# Substitutions in a nanobody against a Halogranum DprA winged helix protein

The target was a DprA winged helix domain-containing protein from Halogranum, possibly a single domain of it.

Target sequence: MRNSRTPLSASAEEALDLLRPEIEATSTGLSRSTAESRLADREFTADDAAAVLTELLQKGYLYEVDGLLRLP

Starting nanobody (VHH): EVQLVESGGGLVQAGGSLRLSCAASGFTVSDYAMTWYRQAPGKEREWVAAIFIYFGPVYADSVKGRFTISRDNSKNTVYLQMNSLKPEDTAVYYCNVQFYSASGPPKEYWGQGTQVTVSS

Numbering is sequential along each chain and follows no antibody scheme. All structures and outcomes here are model predictions, so experiments might show otherwise.

In the starting complex, the binder's CDR2 covered target P7, K59, G60, Y61, Y63 and P72, while framework W47 rested on target Y63 and V65. CDR3 ran along the target helix bearing A50, T54, L57 and Q58, and Y32 of CDR1 also touched target Q58. Each round modified the best design so far, called the reference.

## Round 1: Y54A, F99L, Y100V

The predicted grip on the target loosened sharply, and no reliable pose emerged. Binder Y54 had lain against target P7 and Y61, and binder Y100 against target L57 and Q58, whereas F99 hardly reached the target. Shrinking both tyrosines probably removed useful packing.

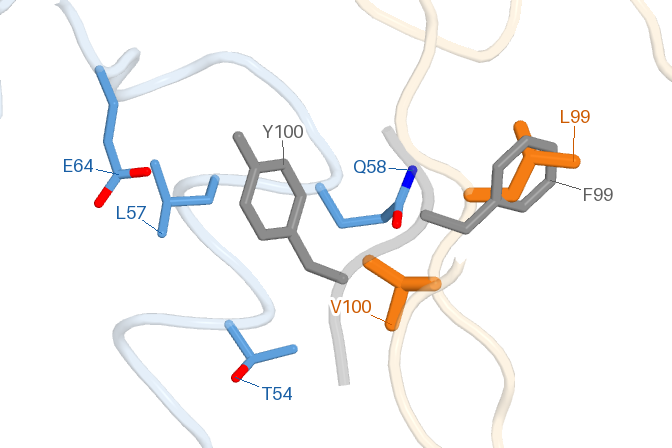
Y100V and F99L overlaid on the earlier pose near target L57 and Q58, with old side chains gray, new ones orange and target residues blue. Only one of the repeated predictions is pictured each time, with dashes for its possible hydrogen bonds; a bond that most other predictions lack is treated as absent in the text.

## Round 2: F52S, Y100Q, A102Y

There was reason to expect much weaker binding, with the complex left uncertain. Binder F52 had covered target G60, Y63 and P72, a largely nonpolar patch that serine may suit poorly. In CDR3, losing the ring at 100 or crowding the target helix at 102 could also have mattered.

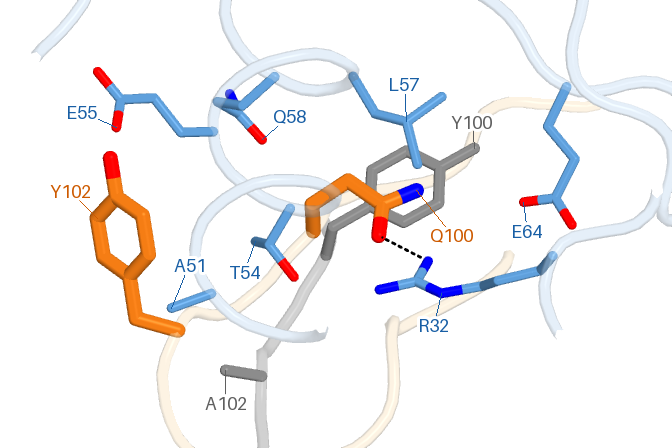
Y100Q and A102Y beside target A51, T54, L57 and Q58.

## Round 3: I53L, Y54R

This pair seemed to diminish predicted affinity greatly. Binder I53 had leaned on target K59, and arginine at binder 54 might have been repelled by that lysine or target R5. Without a dependable pose, this remained a guess.

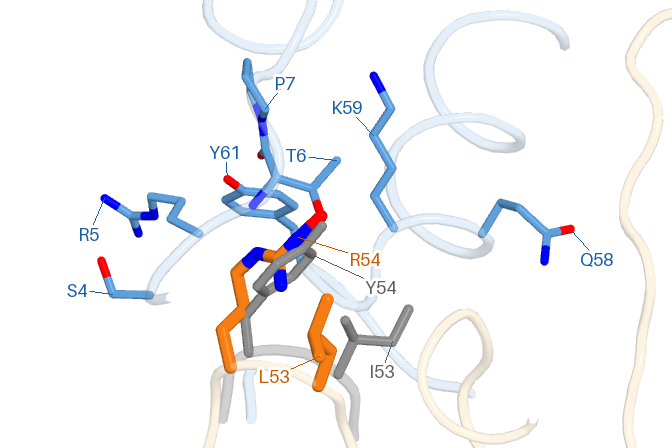
Y54R and I53L near target R5, P7, K59 and Y61.

## Round 4: F52N, F55V, Q98N

The model indicated severely impaired binding and could not settle on a pose. Both CDR2 phenylalanines had touched target G60 and P72, so lost hydrophobic coverage was a plausible cause. Binder Q98 had only grazed target Q58.

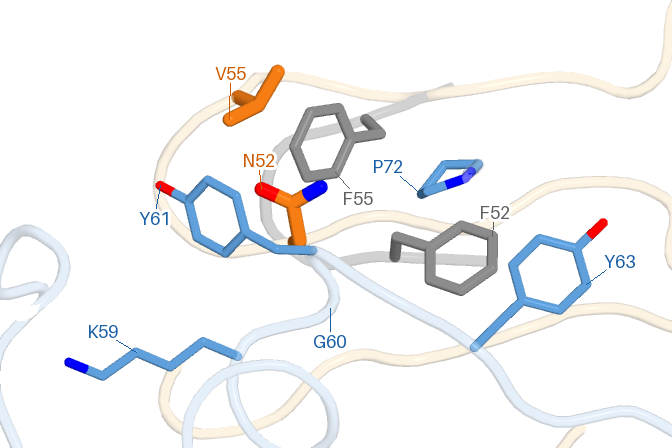
F52N and F55V near target G60, Y61, Y63 and P72.

## Round 5: I53Q, F55W, V58M

Taken together, these substitutions appeared to disfavor modelled binding strongly. Binder F55 and V58 had both touched target P72, where bulkier replacements may not have fitted. No trustworthy structure was available to check this.

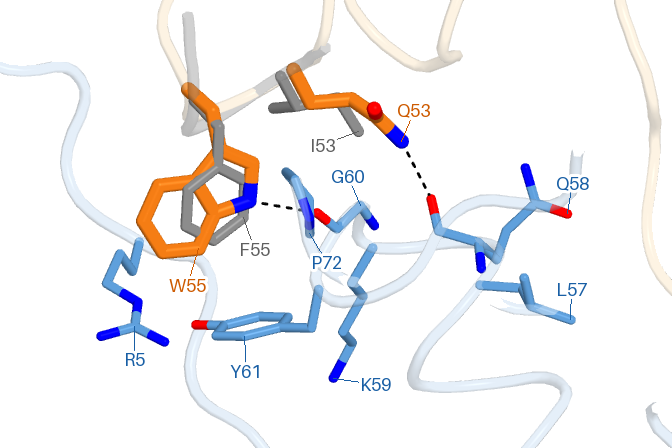
F55W and I53Q near target K59, Y61 and P72.

## Round 6: D31E, F55L

Against the reference, this variant lost heavily on predicted affinity and had no clear placement. D31 in CDR1 had been peripheral, so suspicion fell on binder 55, where leucine may not have reproduced the flat ring's fit against target G60, Y61 and P72.

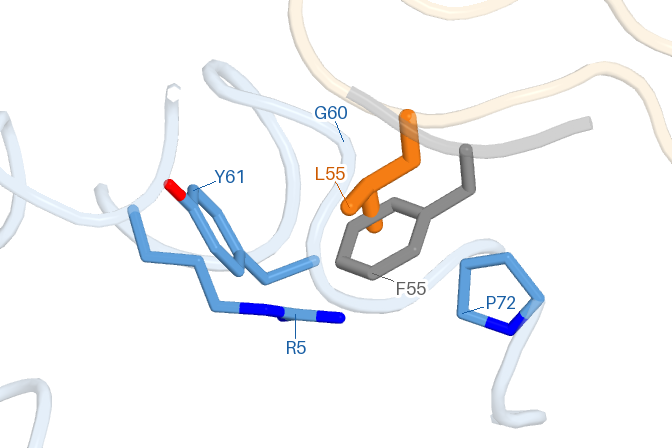
F55L beside target R5, G60, Y61 and P72.

## Round 7: Y32L, V58T, S101A

The computed grip slackened greatly, leaving the pose unresolved. Threonine put a hydroxyl where binder V58 had met target Y63 and P72, and Y32L removed a ring from target Q58. Binder S101 had bonded to target T54 through backbone, so its side chain's role was unclear.

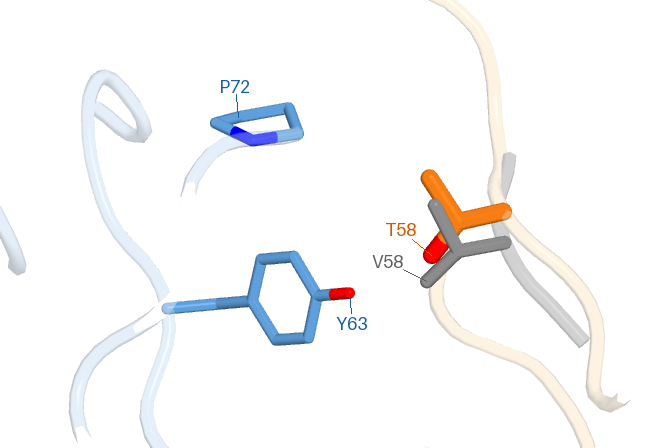
V58T beside target Y63 and P72.

## Round 8: F52L, Y54N

This pair was expected to strengthen binding, and it became the reference. Binder L52 kept target Y63 and P72 but let go of G60. Binder N54 exchanged aromatic packing for hydrogen bonds to the target's T6 side chain and T6 and K59 backbone, plus a backbone bond to R5. A small amide can both donate and accept, which may suit this exposed stretch of main chain.

Elsewhere, binder Y100 gained a hydrogen bond to target E64, and binder F55 reached target R5. Neither substitution could be credited alone.

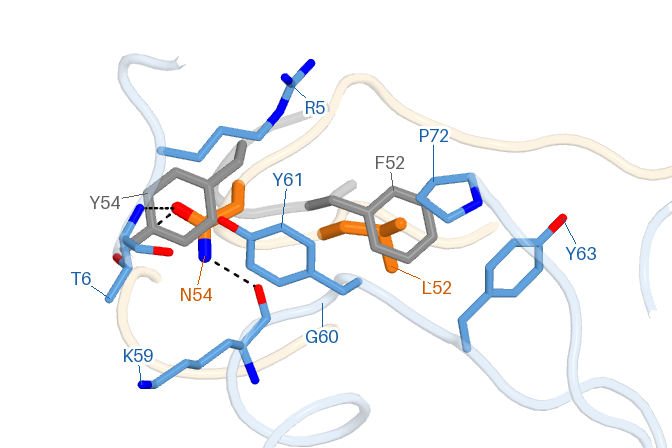
Y54N and F52L among target R5, T6, K59, Y63 and P72.

## Round 9: I53E, F55Q

These substitutions seemed to reduce predicted affinity. Binder E53 hydrogen-bonded to target T6 and binder Q55 to the target G60 backbone, but packing on target Y61 and P72 disappeared, along with some of binder N54's bonds. The new polar contacts apparently did not repay those losses.

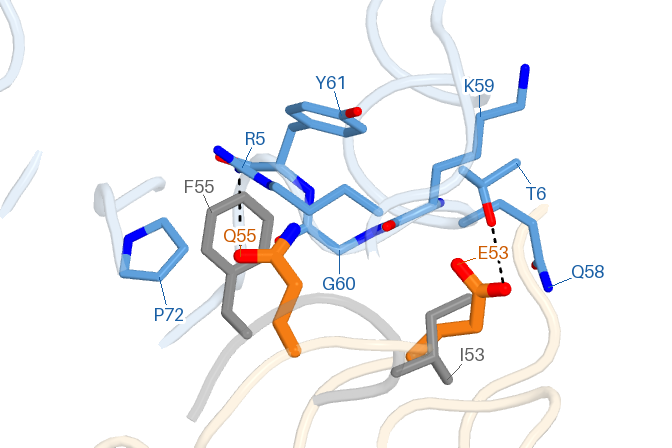
F55Q and I53E near target T6, K59, G60 and P72.

## Round 10: I53Q, Y100H

Modelled binding was essentially unaltered, so the reference stayed. Binder Q53 added hydrogen bonds to the backbone of target L57 and Q58. Binder H100 kept a ring on target L57 and touched E64 without bonding to it, while binder N54 lost part of its network. Gains and losses may have cancelled.

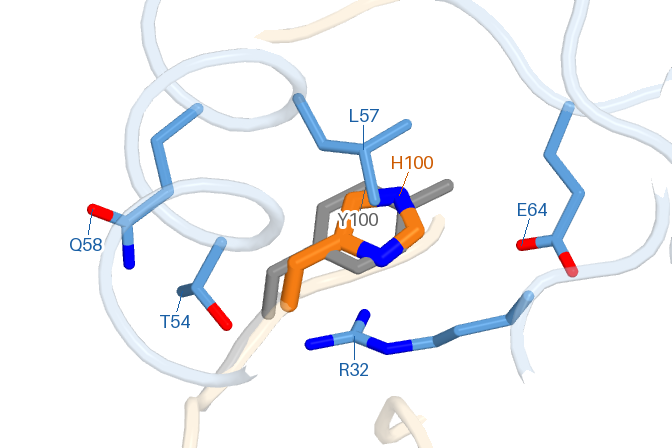
Y100H beside target L57, Q58 and E64.

## Round 11: L52V, Q98N, Y100F

As a set, these appeared to favor binding in the model, and all were carried forward. Binder V52 touched target G60 as well as Y63 and P72. Binder F100 stayed on target L57 but, lacking the hydroxyl, now simply packed against target E64. The hydrogen bond to that glutamate came instead from binder N98, whose predecessor had scarcely reached it.

Framework Y37 also bonded to the target D66 backbone, although binder N54 lost some contact with target R5 and T6. Dividing packing and hydrogen bonding between binder 100 and 98 may have helped, but no substitution was isolated.

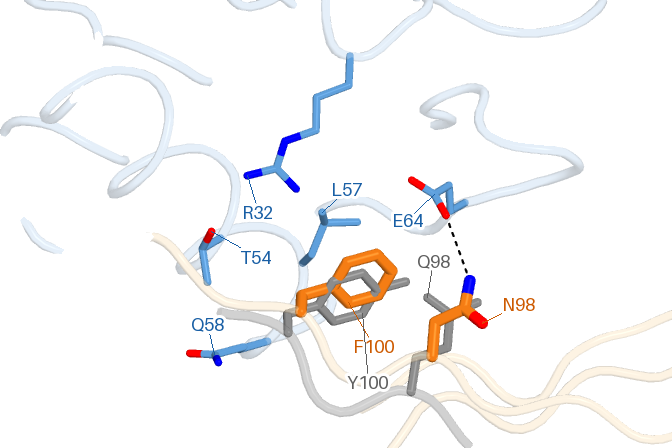
Y100F and Q98N beside target L57, Q58 and E64.

## Round 12: N54W, V58N, A102S

This variant lost to the new reference on predicted affinity. Binder W54 lay against target S4 and R5 but gave up the hydrogen bonds to target T6 and K59. Binder N58 still touched target Y63, and binder S102 kept its backbone bond to target T54. Extra packing elsewhere seemingly failed to compensate.

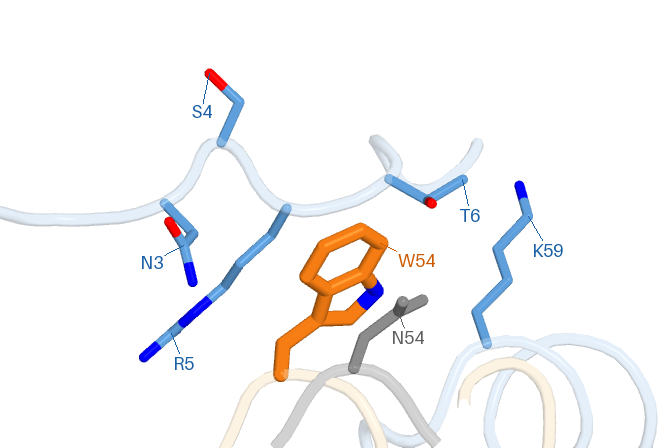
N54W near target S4, R5, T6 and K59.

## Round 13: F55L, V58Y

The modelled hold became far looser, with no credible pose. Leucine again replaced the ring on target P72, while tyrosine may have been too large for the space binder V58 occupied beside target Y63.

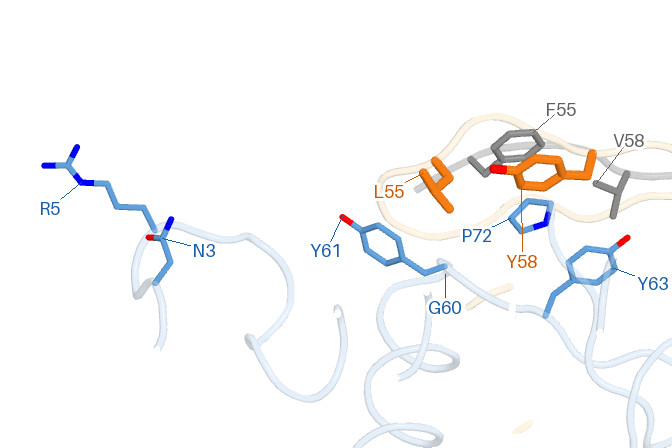
F55L and V58Y near target Y63 and P72.

## Round 14: F55H, S101N

Much weaker binding was expected from this pair. Yet binder H55 still touched target P72, and binder N101 retained the backbone bond to target T54. The contacts did not explain the drop.

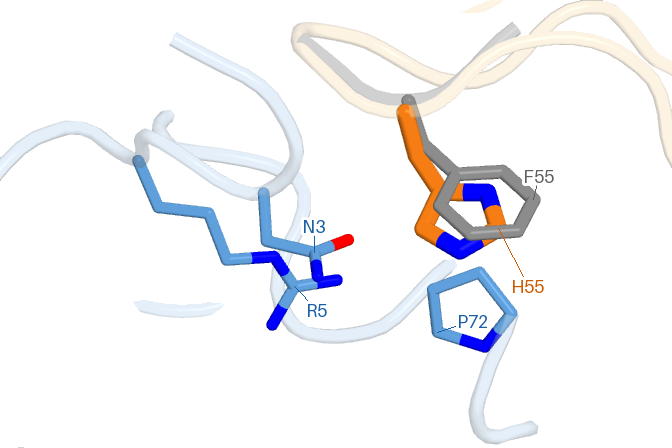
F55H beside target N3, R5 and P72.

## Round 15: I53Y, N54D, F100L

These seemed to cut computed affinity drastically, and the placement was unreliable. Aspartate cannot donate a side-chain hydrogen bond, as binder N54 probably did to the target K59 backbone. Added bulk at binder 53 and loss of the ring on target L57 were other possible causes.

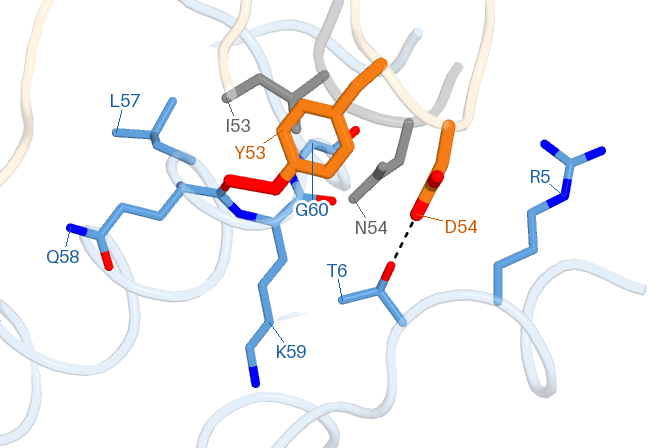
I53Y and N54D near target T6, Q58 and K59.

## Round 16: V52I, S101A

The model reported badly impaired binding. Binder I52 kept target G60 and Y63 but lost P72. Binder A101 preserved its backbone bond to target T54, while neighboring A102 lost its own. Even these conservative changes may have shifted how the loops sat.

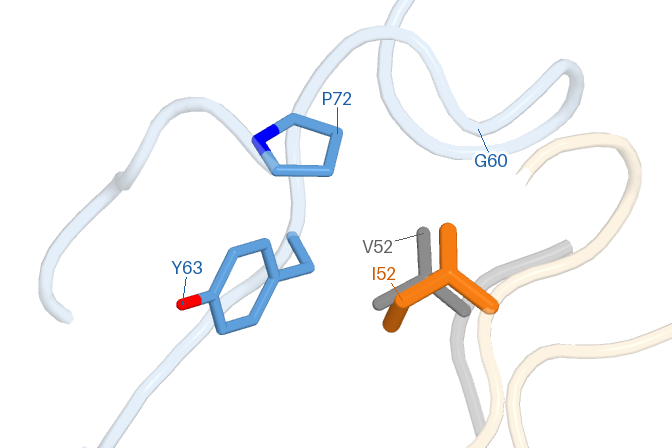
V52I beside target G60, Y63 and P72.

## Round 17: V52D, F55R, A102V

In combination, these appeared highly unfavorable for predicted binding and gave no convincing complex. Both CDR2 substitutions put charges where hydrophobic side chains had met target P72, and burying charge is usually costly. Valine at binder 102 may also have crowded target A51.

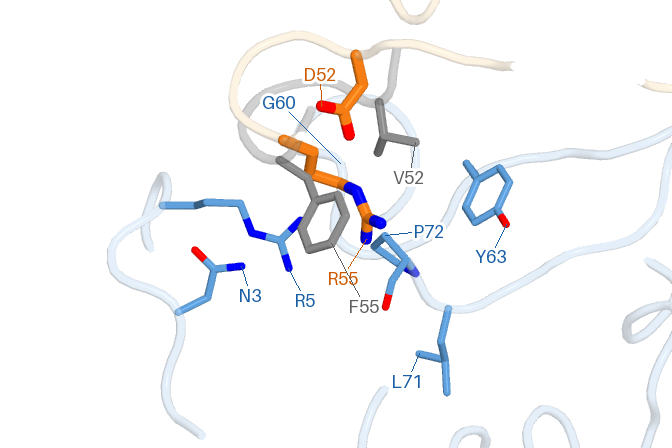
V52D and F55R overlaid on the earlier pose near target G60, Y63 and P72.

## Round 18: N54D, F55S, V58A

This variant fell far behind the reference on predicted affinity and could not be placed with confidence. Trimming binder 55 and 58 probably uncovered target P72 and Y63, while N54D again removed a hydrogen-bond donor.

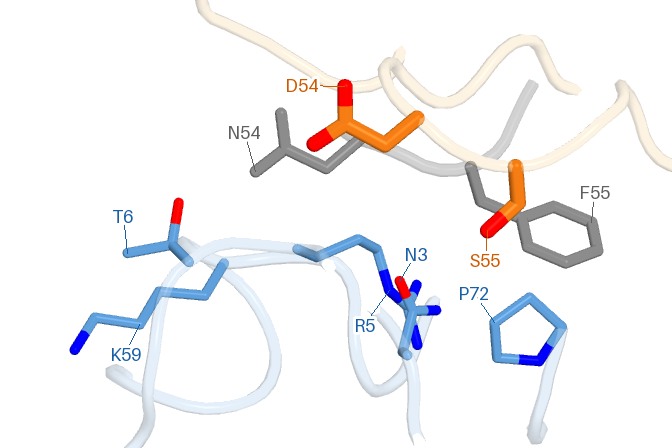
N54D and F55S overlaid on the earlier pose near target T6, K59 and P72.

## Round 19: F55V, N98D, F100H

The predicted grip weakened dramatically, and the pose was doubtful. Binder D98 would have faced a like charge in target E64, and F55V removed the ring from target P72. Histidine at binder 100 had been tolerated in round 10, making it a less likely cause.

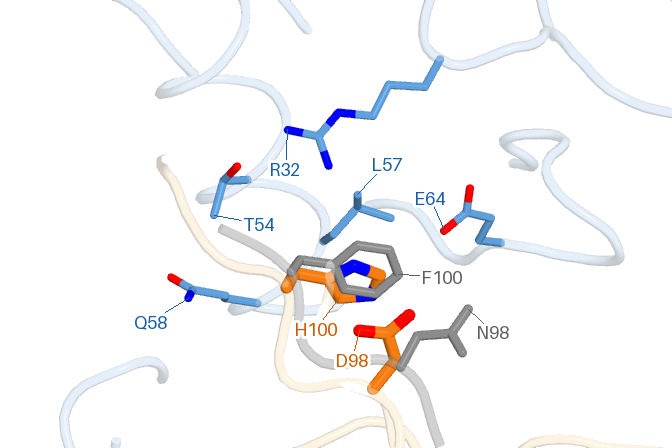
F100H and N98D near target L57, Q58 and E64.

## The final design: F52V, Y54N, Q98N, Y100F

The round 11 design was the best overall, with a confidently modelled interface and far better predicted binding than the start.

Final sequence: EVQLVESGGGLVQAGGSLRLSCAASGFTVSDYAMTWYRQAPGKEREWVAAIVINFGPVYADSVKGRFTISRDNSKNTVYLQMNSLKPEDTAVYYCNVNFFSASGPPKEYWGQGTQVTVSS

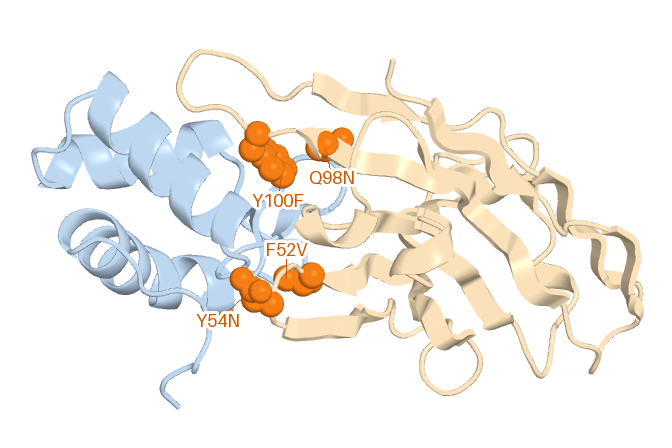
The whole final complex, with the target pale blue, the binder pale orange and side chains that differ from the start as orange spheres.

## What this target wants from a binder

The predictions favored hydrophobic cover over target G60, Y63 and P72, supplied by binder V52, F55 and V58, with framework W47 on target V65. Beside that patch, they favored binder I53 against target Q58 and K59, and a small neutral amide at binder 54 bonding to target T6 and the K59 backbone.

In CDR3, the preferred arrangement was N98 bonding to target E64, an aromatic ring at 100 on target L57, and small residues, S101 and A102, making backbone bonds to target T54. Framework Y37 added a bond to the target D66 backbone.

Every variant that replaced binder F55, V58, S101 or A102 was predicted to bind worse, as was every one that introduced charge at binder 52 to 55 or 98. These are the changes to avoid, with the caution that substitutions always came in groups, so each position's preference is an inference.